Shaping an antibody Fv against a Bacteroidaceae antitoxin

The target is a ribbon-helix-helix domain protein from Bacteroidaceae, the antitoxin component of a toxin-antitoxin system.

Target sequence: MAKIIEYKTLKKRIVRAISKGNHSTKYIIEAVECELQYRDFCRAIAELQCEGIVSYSDELEGYYLTK

Starting Fv, with heavy and light chains each numbered sequentially: VH: QVQLQESGPGLVEPSGTLSLTCAVSGGSVSGLHVWTWVRQTPGTGLEWIGEINPLGRTNYNPSLKSRVTISVDKSKNQFSLKLSSVIAADTAAYYCARRLNLGAGFDYWGQGTLVTVSS VL: DIQMTQSPSSLSASVGDRVSITCRASQNISKYLNWYQQKPGKAPKLLINAASNLASGVPSRVSGSGSGTDFTLTISSLQSEDFATYYCQQANSDPLTFGQGTKVEIK

Predicted structure:
Amino acid sequence: MAKIIEYKTLKKRIVRAISKGNHSTKYIIEAVECELQYRDFCRAIAELQCEGIVSYSDELEGYYLTK
Amino acid sequence: QVQLQESGPGLVEPSGTLSLTCAVSGGSVSGLHVWTWVRQTPGTGLEWIGEINPLGRTNYNPSLKSRVTISVDKSKNQFSLKLSSVIAADTAAYYCARRLNLGAGFDYWGQGTLVTVSS
Amino acid sequence: DIQMTQSPSSLSASVGDRVSITCRASQNISKYLNWYQQKPGKAPKLLINAASNLASGVPSRVSGSGSGTDFTLTISSLQSEDFATYYCQQANSDPLTFGQGTKVEIK
């Protein structure tokens, strides 16, 4: 059973997973191990985009670090 | 560029099953986006039917939940809707649509297809 | 379910007019409110994502504002292509729900 990740830690792990080459929602979620927290993932990734840390690319079909 | 196109029978008999397919081109159906079915009538307006997320989990409108099945066929790059035990009130224009995640709007829609349930 | 109520249900306006459409949610939806434009026989087209962010290709005369329960779509100088029906939609909670629509007609 997957462990529930505290929200602040979840955001940090998402950034780390993207930095290691995970760009699709499925691959990021698998790398972070947050399958039980899909709603939290969606909120966290949206916040990271608003903060200018993560960008979504439709052309590349994935999430990338902005900086 | 991403394009969505609905297909399926436009006429369904009462108590039958409405079955539609959405073909996705210019992008992948798997792993990133949420794939959604929405219907529209003049009387009820726009109604969310349900969707399938990048993990393959479905979420359905409680008003339709017992009658709805949404699935993905990765090999054909398509997703589908089945609505069982149809009645006249299920007559509507049916749209497939895409959104990035749970908080986002639907950025691509199919052209829509009218399905009539005739008595 | 979160009910979305638009005002007005319809309005008549002339090219060049400033028009505003409001959308009220029955409970707090933060900024998870989207706006669509729909013309007869066509699918809805996304105009505004997350209360205020213009979708790609949407002209700058279209804007959105609000958070919580009260949201506004504004067209600053109405053009002929803006005569359509407009819908708001909340994406905060399942089931996703739409407003009843606002029809903008030529006067």

Every structure and binding effect here is computed rather than measured.

Are heavy p.Leu55Lys and p.Leu100Ile tolerated together without loss of affinity? No, predicted affinity falls steeply. Heavy Leu55 in CDR-H2 rests against target Lys26 and Ile29, and heavy Leu100 in CDR-H3 against target Tyr56 and Tyr63. The variant has no reliable pose. Lysine may repel Lys26, and isoleucine may fit the rings poorly, but this trial cannot separate the two. The starting design remains the incumbent, our best so far.

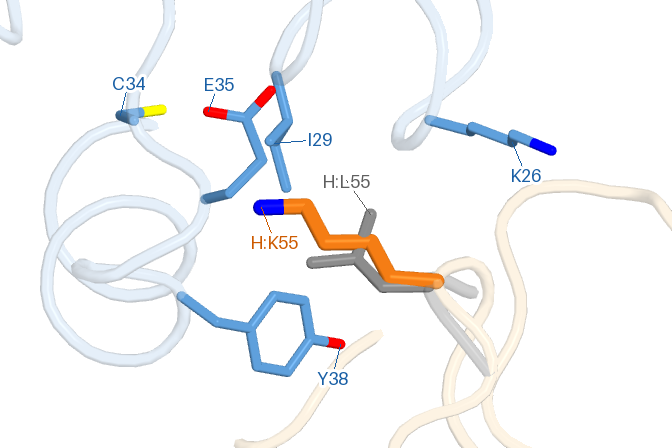
Heavy p.Leu55Lys is overlaid on the earlier pose near target Lys26, Ile29 and Tyr38, with the old side chain gray, the new one orange and target residues blue. Throughout, dashed lines are the polar contacts of just the one model drawn; the text follows the consensus of the predictions, so the two can differ.

What is the net effect when the incumbent receives heavy p.Arg98Val and p.Asn101Asp? A large net loss in predicted binding. In CDR-H3, Arg98 forms a salt bridge with target Asp58, while Asn101 touches target Cys42 and hydrogen-bonds to target Tyr63. The new contacts are uncertain, but making this loop more negative near Asp58 is plausibly costly.

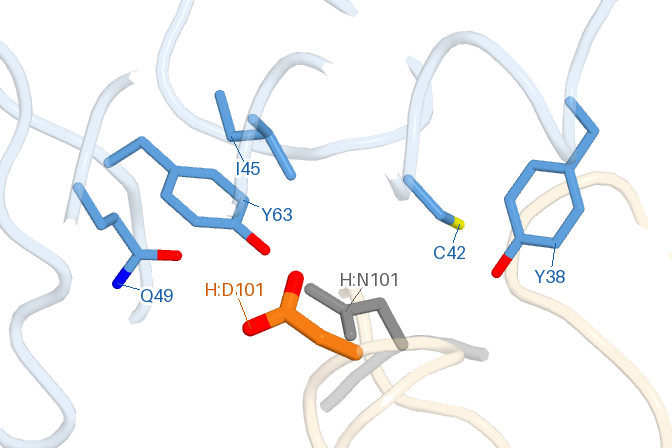
Heavy p.Asn101Asp is overlaid on the earlier pose near target Cys42 and Tyr63.

What does heavy p.Leu32Trp do to binding? It severely impairs modelled binding. This CDR-H1 leucine nestles among target Ser24, Tyr56, Glu61, Gly62 and Tyr63, and its backbone hydrogen-bonds to target Thr25. The variant cannot be placed with confidence, perhaps because tryptophan is too bulky for that space.

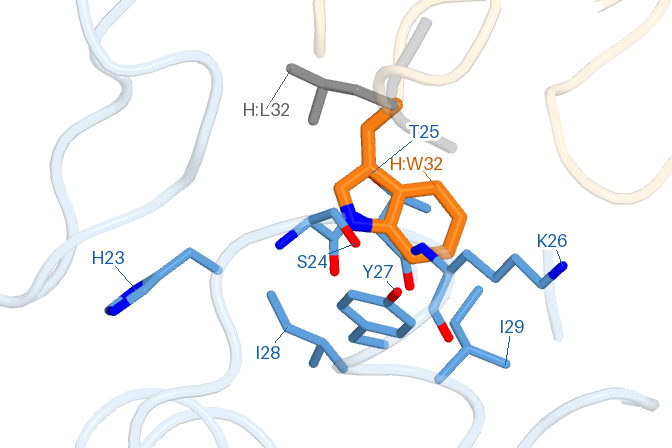
Heavy p.Leu32Trp is overlaid on the earlier pose near target Ser24, Thr25 and Lys26.

Would you say heavy p.Arg99Ala tends to improve or spoil binding? It is predicted to spoil it badly. Arg99 in CDR-H3 has no lasting contact with the target, and the variant has no dependable pose, so contacts do not explain the loss. The arginine may support the loop's shape.

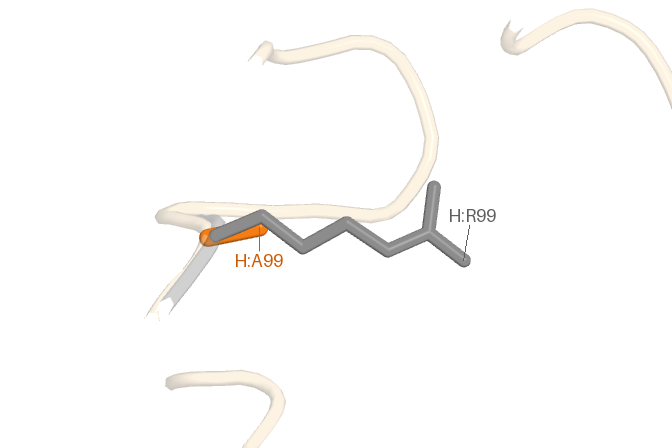
Heavy p.Arg99Ala is overlaid on the earlier pose, with no target residue close enough to draw.

Is binding preserved with heavy p.Leu32Gln and light p.Asn92Ser? No, predicted binding is reduced. Heavy Gln32 still meets target Ser24, Tyr56 and Glu61 and hydrogen-bonds to the Glu61 backbone, but leaves Thr25, Gly62 and Tyr63. Nearby, heavy Ser28 and Gly31 lose their backbone hydrogen bonds to the target. Heavy Leu55 gains target Tyr38, while heavy Asp107 approaches the like-charged target Asp58. In CDR-L3, serine gives up a glancing touch on target Arg39. A loosened CDR-H1 may explain the loss, though either replacement could contribute.

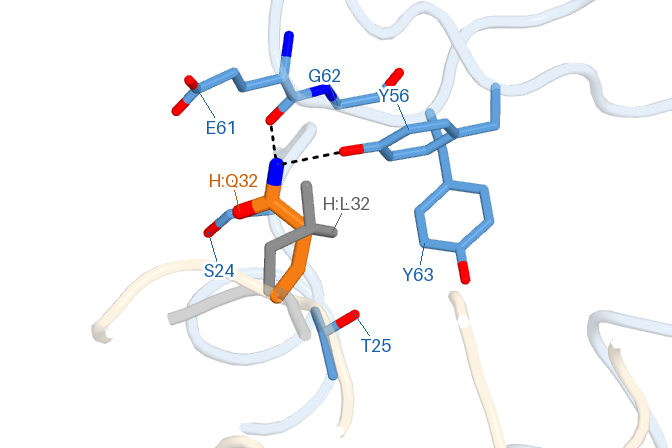
Heavy p.Leu32Gln is shown with target Ser24, Tyr56 and Glu61.

Could heavy p.Ser28Gly with p.Leu32Phe weaken the interaction? Yes, the pair is expected to weaken it. Heavy Gly28 keeps the backbone hydrogen bond to target Glu61. Heavy Phe32 retains target Ser24, Thr25 and Glu61 but loses Tyr56, Gly62 and Tyr63. The ring may fit less well, or glycine may make CDR-H1 too flexible.

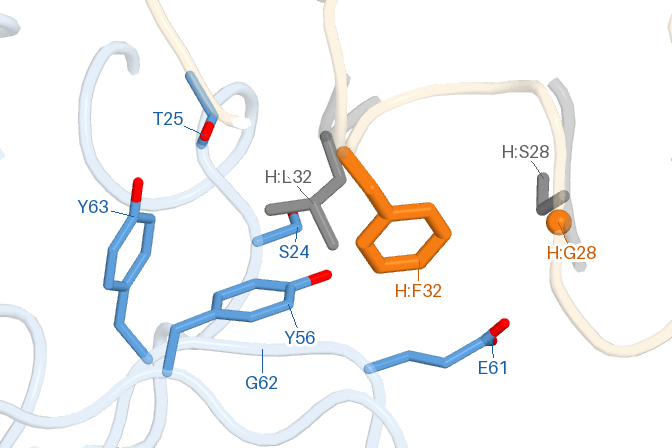
Heavy p.Leu32Phe and p.Ser28Gly are shown with target Ser24, Tyr56 and Glu61.

Are heavy p.Leu100Ile and light p.Tyr32Met tolerated without loss of affinity? No, much of the computed affinity is lost. Heavy Leu100 lies against target Tyr56 and Tyr63, whereas light Tyr32 in CDR-L1 has no steady partner. That makes the isoleucine a suspect, but with two replacements and no trustworthy pose we cannot assign blame.

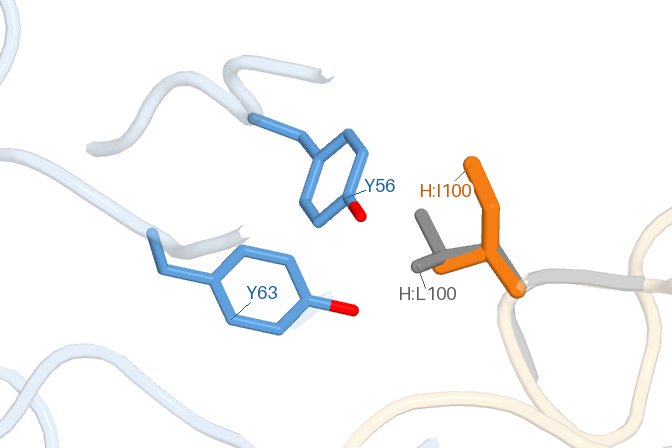
Heavy p.Leu100Ile is shown with target Tyr56 and Tyr63.

What is the net effect of giving the incumbent heavy p.Leu102Trp? A large net loss in modelled binding. Leu102 in CDR-H3 fits against Tyr38, Arg39 and Cys42 on a target helix. No convincing pose emerges with tryptophan, whose double ring may be too large to sit there.

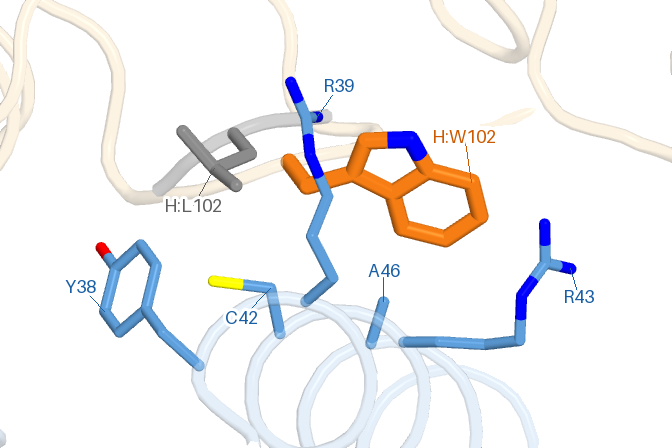
Heavy p.Leu102Trp is shown with target Tyr38, Arg39 and Cys42.

What does light p.Tyr32Glu do to binding? It enhances predicted binding. Where tyrosine has no consistent contact, glutamate forms a salt bridge with target Arg43. Offering a negative charge to this positively charged stretch of helix probably accounts for the gain. The variant becomes the incumbent.

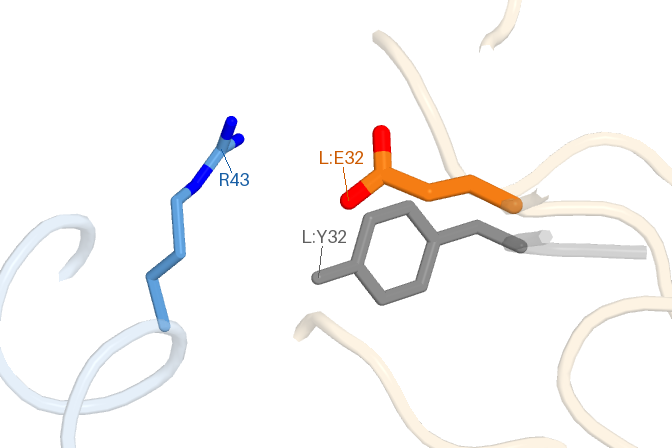
Light p.Tyr32Glu is shown with target Arg43.

Does heavy p.Leu100Tyr tend to improve or spoil binding? It is expected to spoil it severely. Leucine's packing against target Tyr56 and Tyr63 gives way to an unresolved interface. Tyrosine is larger, flatter and more polar, so the site may need leucine's particular shape. Both trials containing isoleucine here fit that reading.

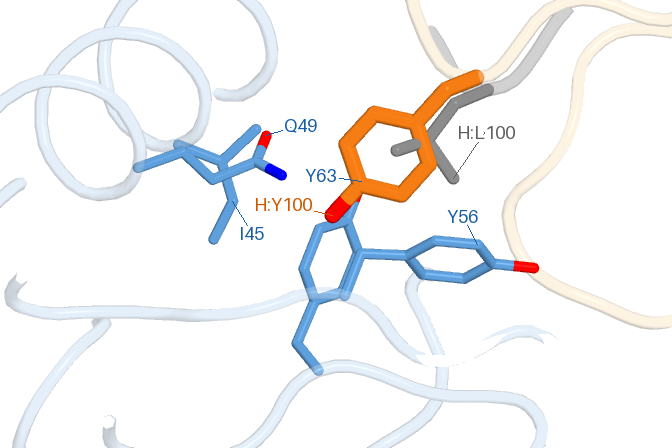
Heavy p.Leu100Tyr is overlaid on the earlier pose near target Tyr56 and Tyr63.

Is binding preserved in the heavy p.His33Asn variant? No, computed binding is greatly reduced. His33 in CDR-H1 hydrogen-bonds to target Tyr56. Asparagine is shorter and may struggle to make that bond from this version of the loop, although the variant's pose is too uncertain to tell.

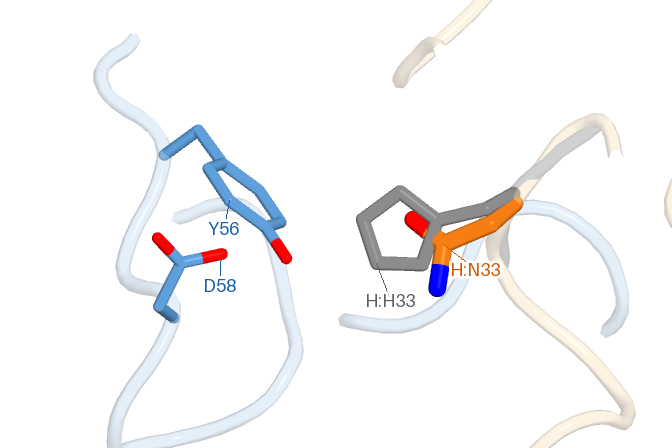
Heavy p.His33Asn is shown with target Tyr56 and Asp58.

Could light p.Asp94Asn weaken the interaction? Yes, it is predicted to weaken it greatly. This CDR-L3 aspartate forms a salt bridge with target Arg39 in the starting design but only grazes it in the incumbent, and the variant has no reliable pose. So faint a contact hardly explains the loss, though the negative charge may attract the target's arginines from a distance.

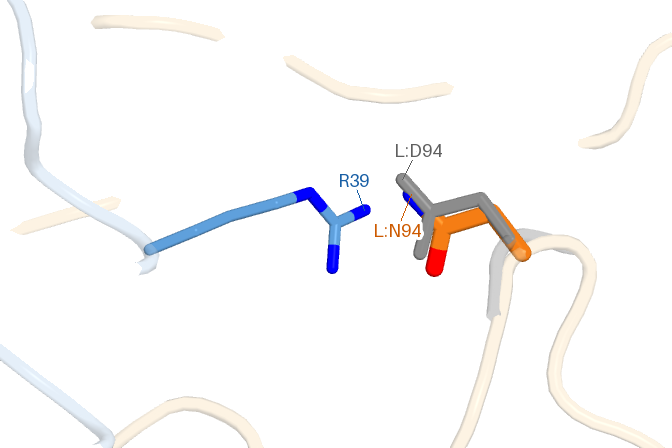
Light p.Asp94Asn is shown with target Arg39.

Are we able to make heavy p.Gly31Ala without losing affinity? No, predicted affinity drops sharply. Gly31 in CDR-H1 hydrogen-bonds, backbone to backbone, with target Thr25 and Lys26. Alanine could in principle do the same, yet the variant cannot be placed reliably. The loop in its present form may accommodate the added methyl group poorly.

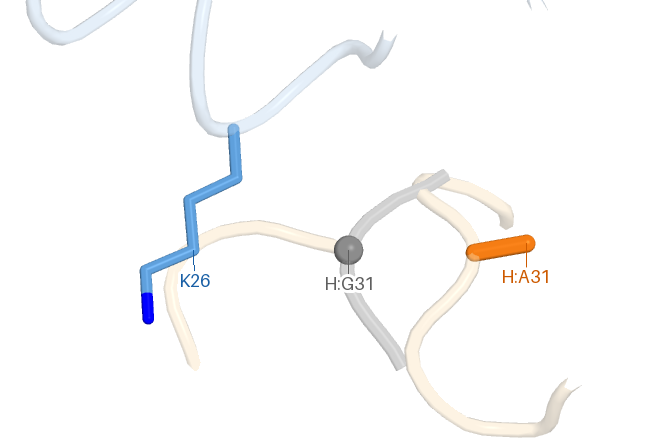
Heavy p.Gly31Ala is overlaid on the earlier pose near target Lys26.

What is the net effect of combining heavy p.Leu32Ser with light p.Ile29Val? A net gain in predicted binding. Serine gives up most of leucine's packing but keeps target Tyr56, and hydrogen-bonds to both the backbone and side chain of target Thr25. Heavy Gly31 loses its bond to Thr25, heavy His33 loses its bond to Tyr56, and heavy Leu55 trades target Lys26 for Tyr38. Light position 29 in CDR-L1 has no steady contact before or after. A small hydroxyl-bearing residue may suit heavy position 32 better than the bulkier ones tried, but the valine could help indirectly. Both replacements enter the incumbent.

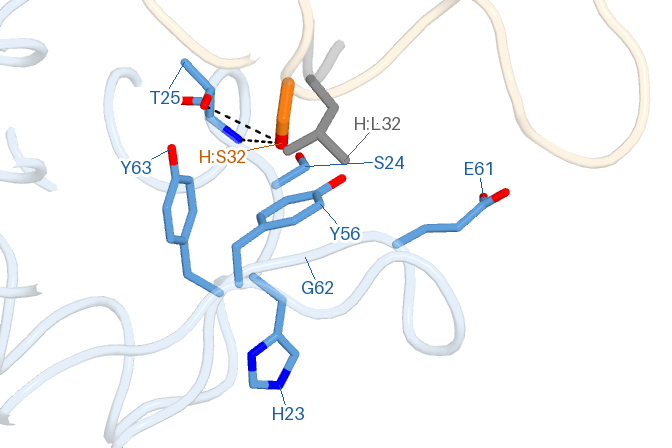
Heavy p.Leu32Ser is shown with target Thr25 and Tyr56.

What does heavy p.His33Asn do to binding in this new incumbent? It impairs modelled binding. Histidine now leans on target Tyr56, and asparagine substitutes a hydrogen bond. Heavy Ser28 and Ser32 gain bonds to target Glu61, Ser32 shifts a bond with target Thr25 to its own backbone, and heavy Asp107 moves away from target Asp58. However, heavy Leu100 loses target Tyr63. Packing against the two tyrosines seems to be worth more than the added hydrogen bonds.

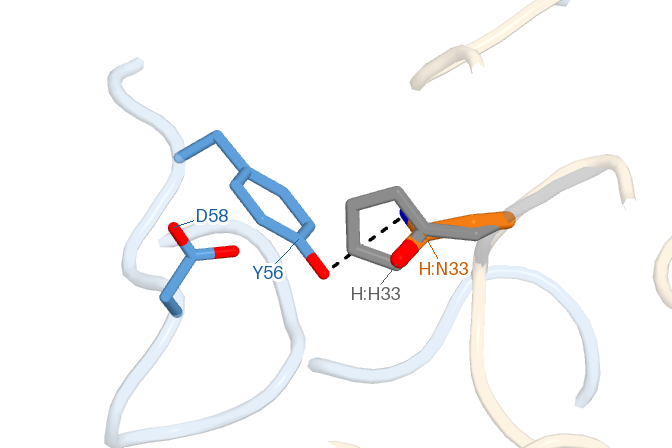
Heavy p.His33Asn is shown beside target Tyr56 and Asp58.

Would you expect heavy p.Gly103Phe to improve or spoil binding? It is predicted to improve it. This CDR-H3 glycine makes no lasting contact, whereas phenylalanine lies across target Arg39, Cys42 and Arg43. The ring probably extends the patch begun by heavy Leu102, covering the cysteine and the arginines' hydrocarbon stems. In CDR-H1, the backbones of Gly31 and Ser32 gain bonds to target Thr25, while Ser32 loses a side-chain bond to it. This variant becomes the incumbent.

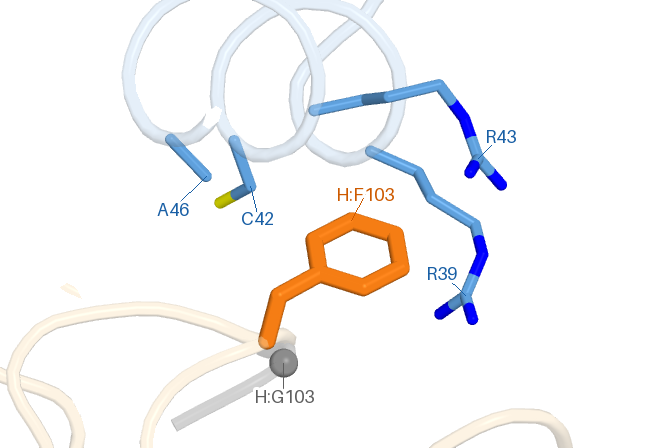
Heavy p.Gly103Phe is shown with target Arg39, Cys42 and Arg43.

Is binding preserved with heavy p.Gly31Thr? Yes, predicted binding is essentially preserved. Threonine keeps the backbone hydrogen bonds to target Thr25 and Lys26. Since it is larger than alanine, the earlier loss cannot mean that only glycine fits. The intervening replacements, including neighbouring heavy Ser32, may have made the position more tolerant. The incumbent keeps glycine.

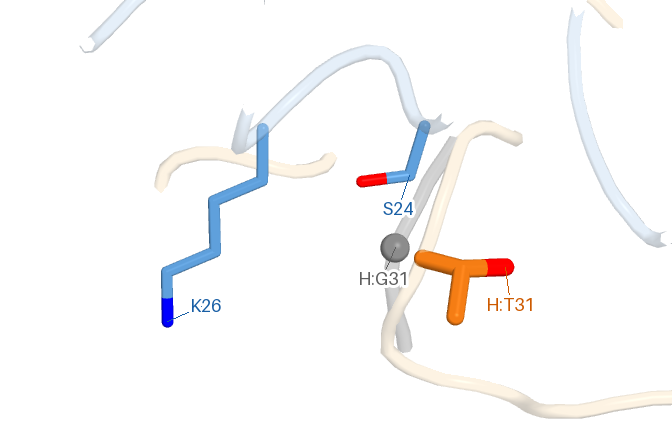
Heavy p.Gly31Thr is shown with target Ser24 and Lys26.

Could heavy p.Asn101Val weaken the interaction? That is unlikely, as computed binding stays similar. Asparagine by now only rests against target Cys42, and valine does likewise. Light Glu32 recovers its salt bridge to target Arg43, which is missing in the incumbent, while heavy Gly31 and Ser32 lose backbone bonds to target Thr25. These shifts may cancel, and the incumbent stands.

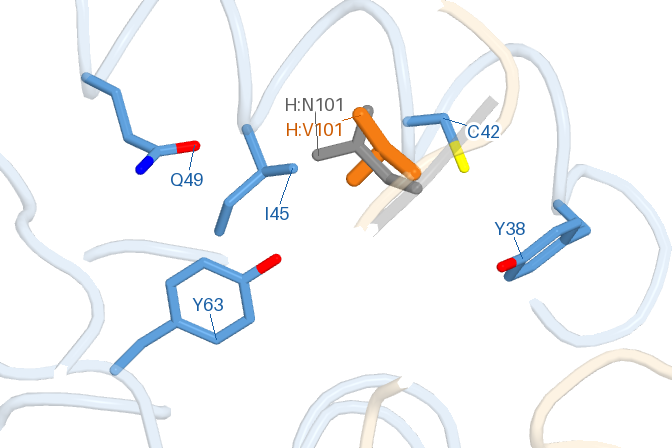
Heavy p.Asn101Val is shown with target Cys42 and Tyr63.

The best design overall carries heavy p.Leu32Ser and p.Gly103Phe with light p.Ile29Val and p.Tyr32Glu. It is predicted to bind far better than the starting design, through a confidently modelled interface.

Final sequence: VH: QVQLQESGPGLVEPSGTLSLTCAVSGGSVSGSHVWTWVRQTPGTGLEWIGEINPLGRTNYNPSLKSRVTISVDKSKNQFSLKLSSVIAADTAAYYCARRLNLFAGFDYWGQGTLVTVSS VL: DIQMTQSPSSLSASVGDRVSITCRASQNVSKELNWYQQKPGKAPKLLINAASNLASGVPSRVSGSGSGTDFTLTISSLQSEDFATYYCQQANSDPLTFGQGTKVEIK

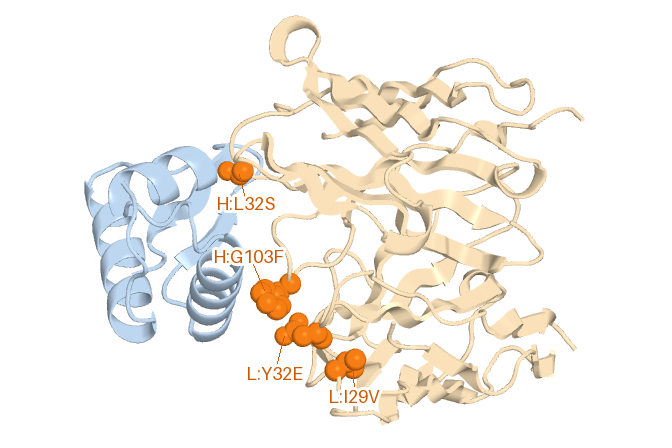
The final complex is shown with the target pale blue, the binder pale orange and the side chains that differ from the start as orange spheres.

So what does this target want from a binder? The predictions favor well-fitted hydrophobic side chains in CDR-H3: heavy Leu100 against target Tyr56 and Tyr63, and heavy Leu102 and Phe103 along the helix bearing target Tyr38, Arg39, Cys42 and Arg43. Heavy position 101 accepts asparagine or valine. In CDR-H2, Asn53, Pro54 and Leu55 add further cover for target Tyr38.

In CDR-H1, they favor a backbone that can hydrogen-bond to target Thr25, Lys26 and Glu61, with heavy His33 against target Tyr56. Serine does well at heavy position 32, at least alongside light Val29. They also favor complementary charge, with heavy Arg98 opposite target Asp58 and acidic light residues 32 and 94 near the target's arginines, although neither light-chain salt bridge persists in the final model.

The predictions argue against putting large aromatic rings in place of the leucines at heavy positions 32, 100 and 102, since the one added ring that helps replaces a glycine with no steady contact. They also warn against treating residues such as heavy Arg99 and light Asp94 as dispensable merely because they make little contact with the target.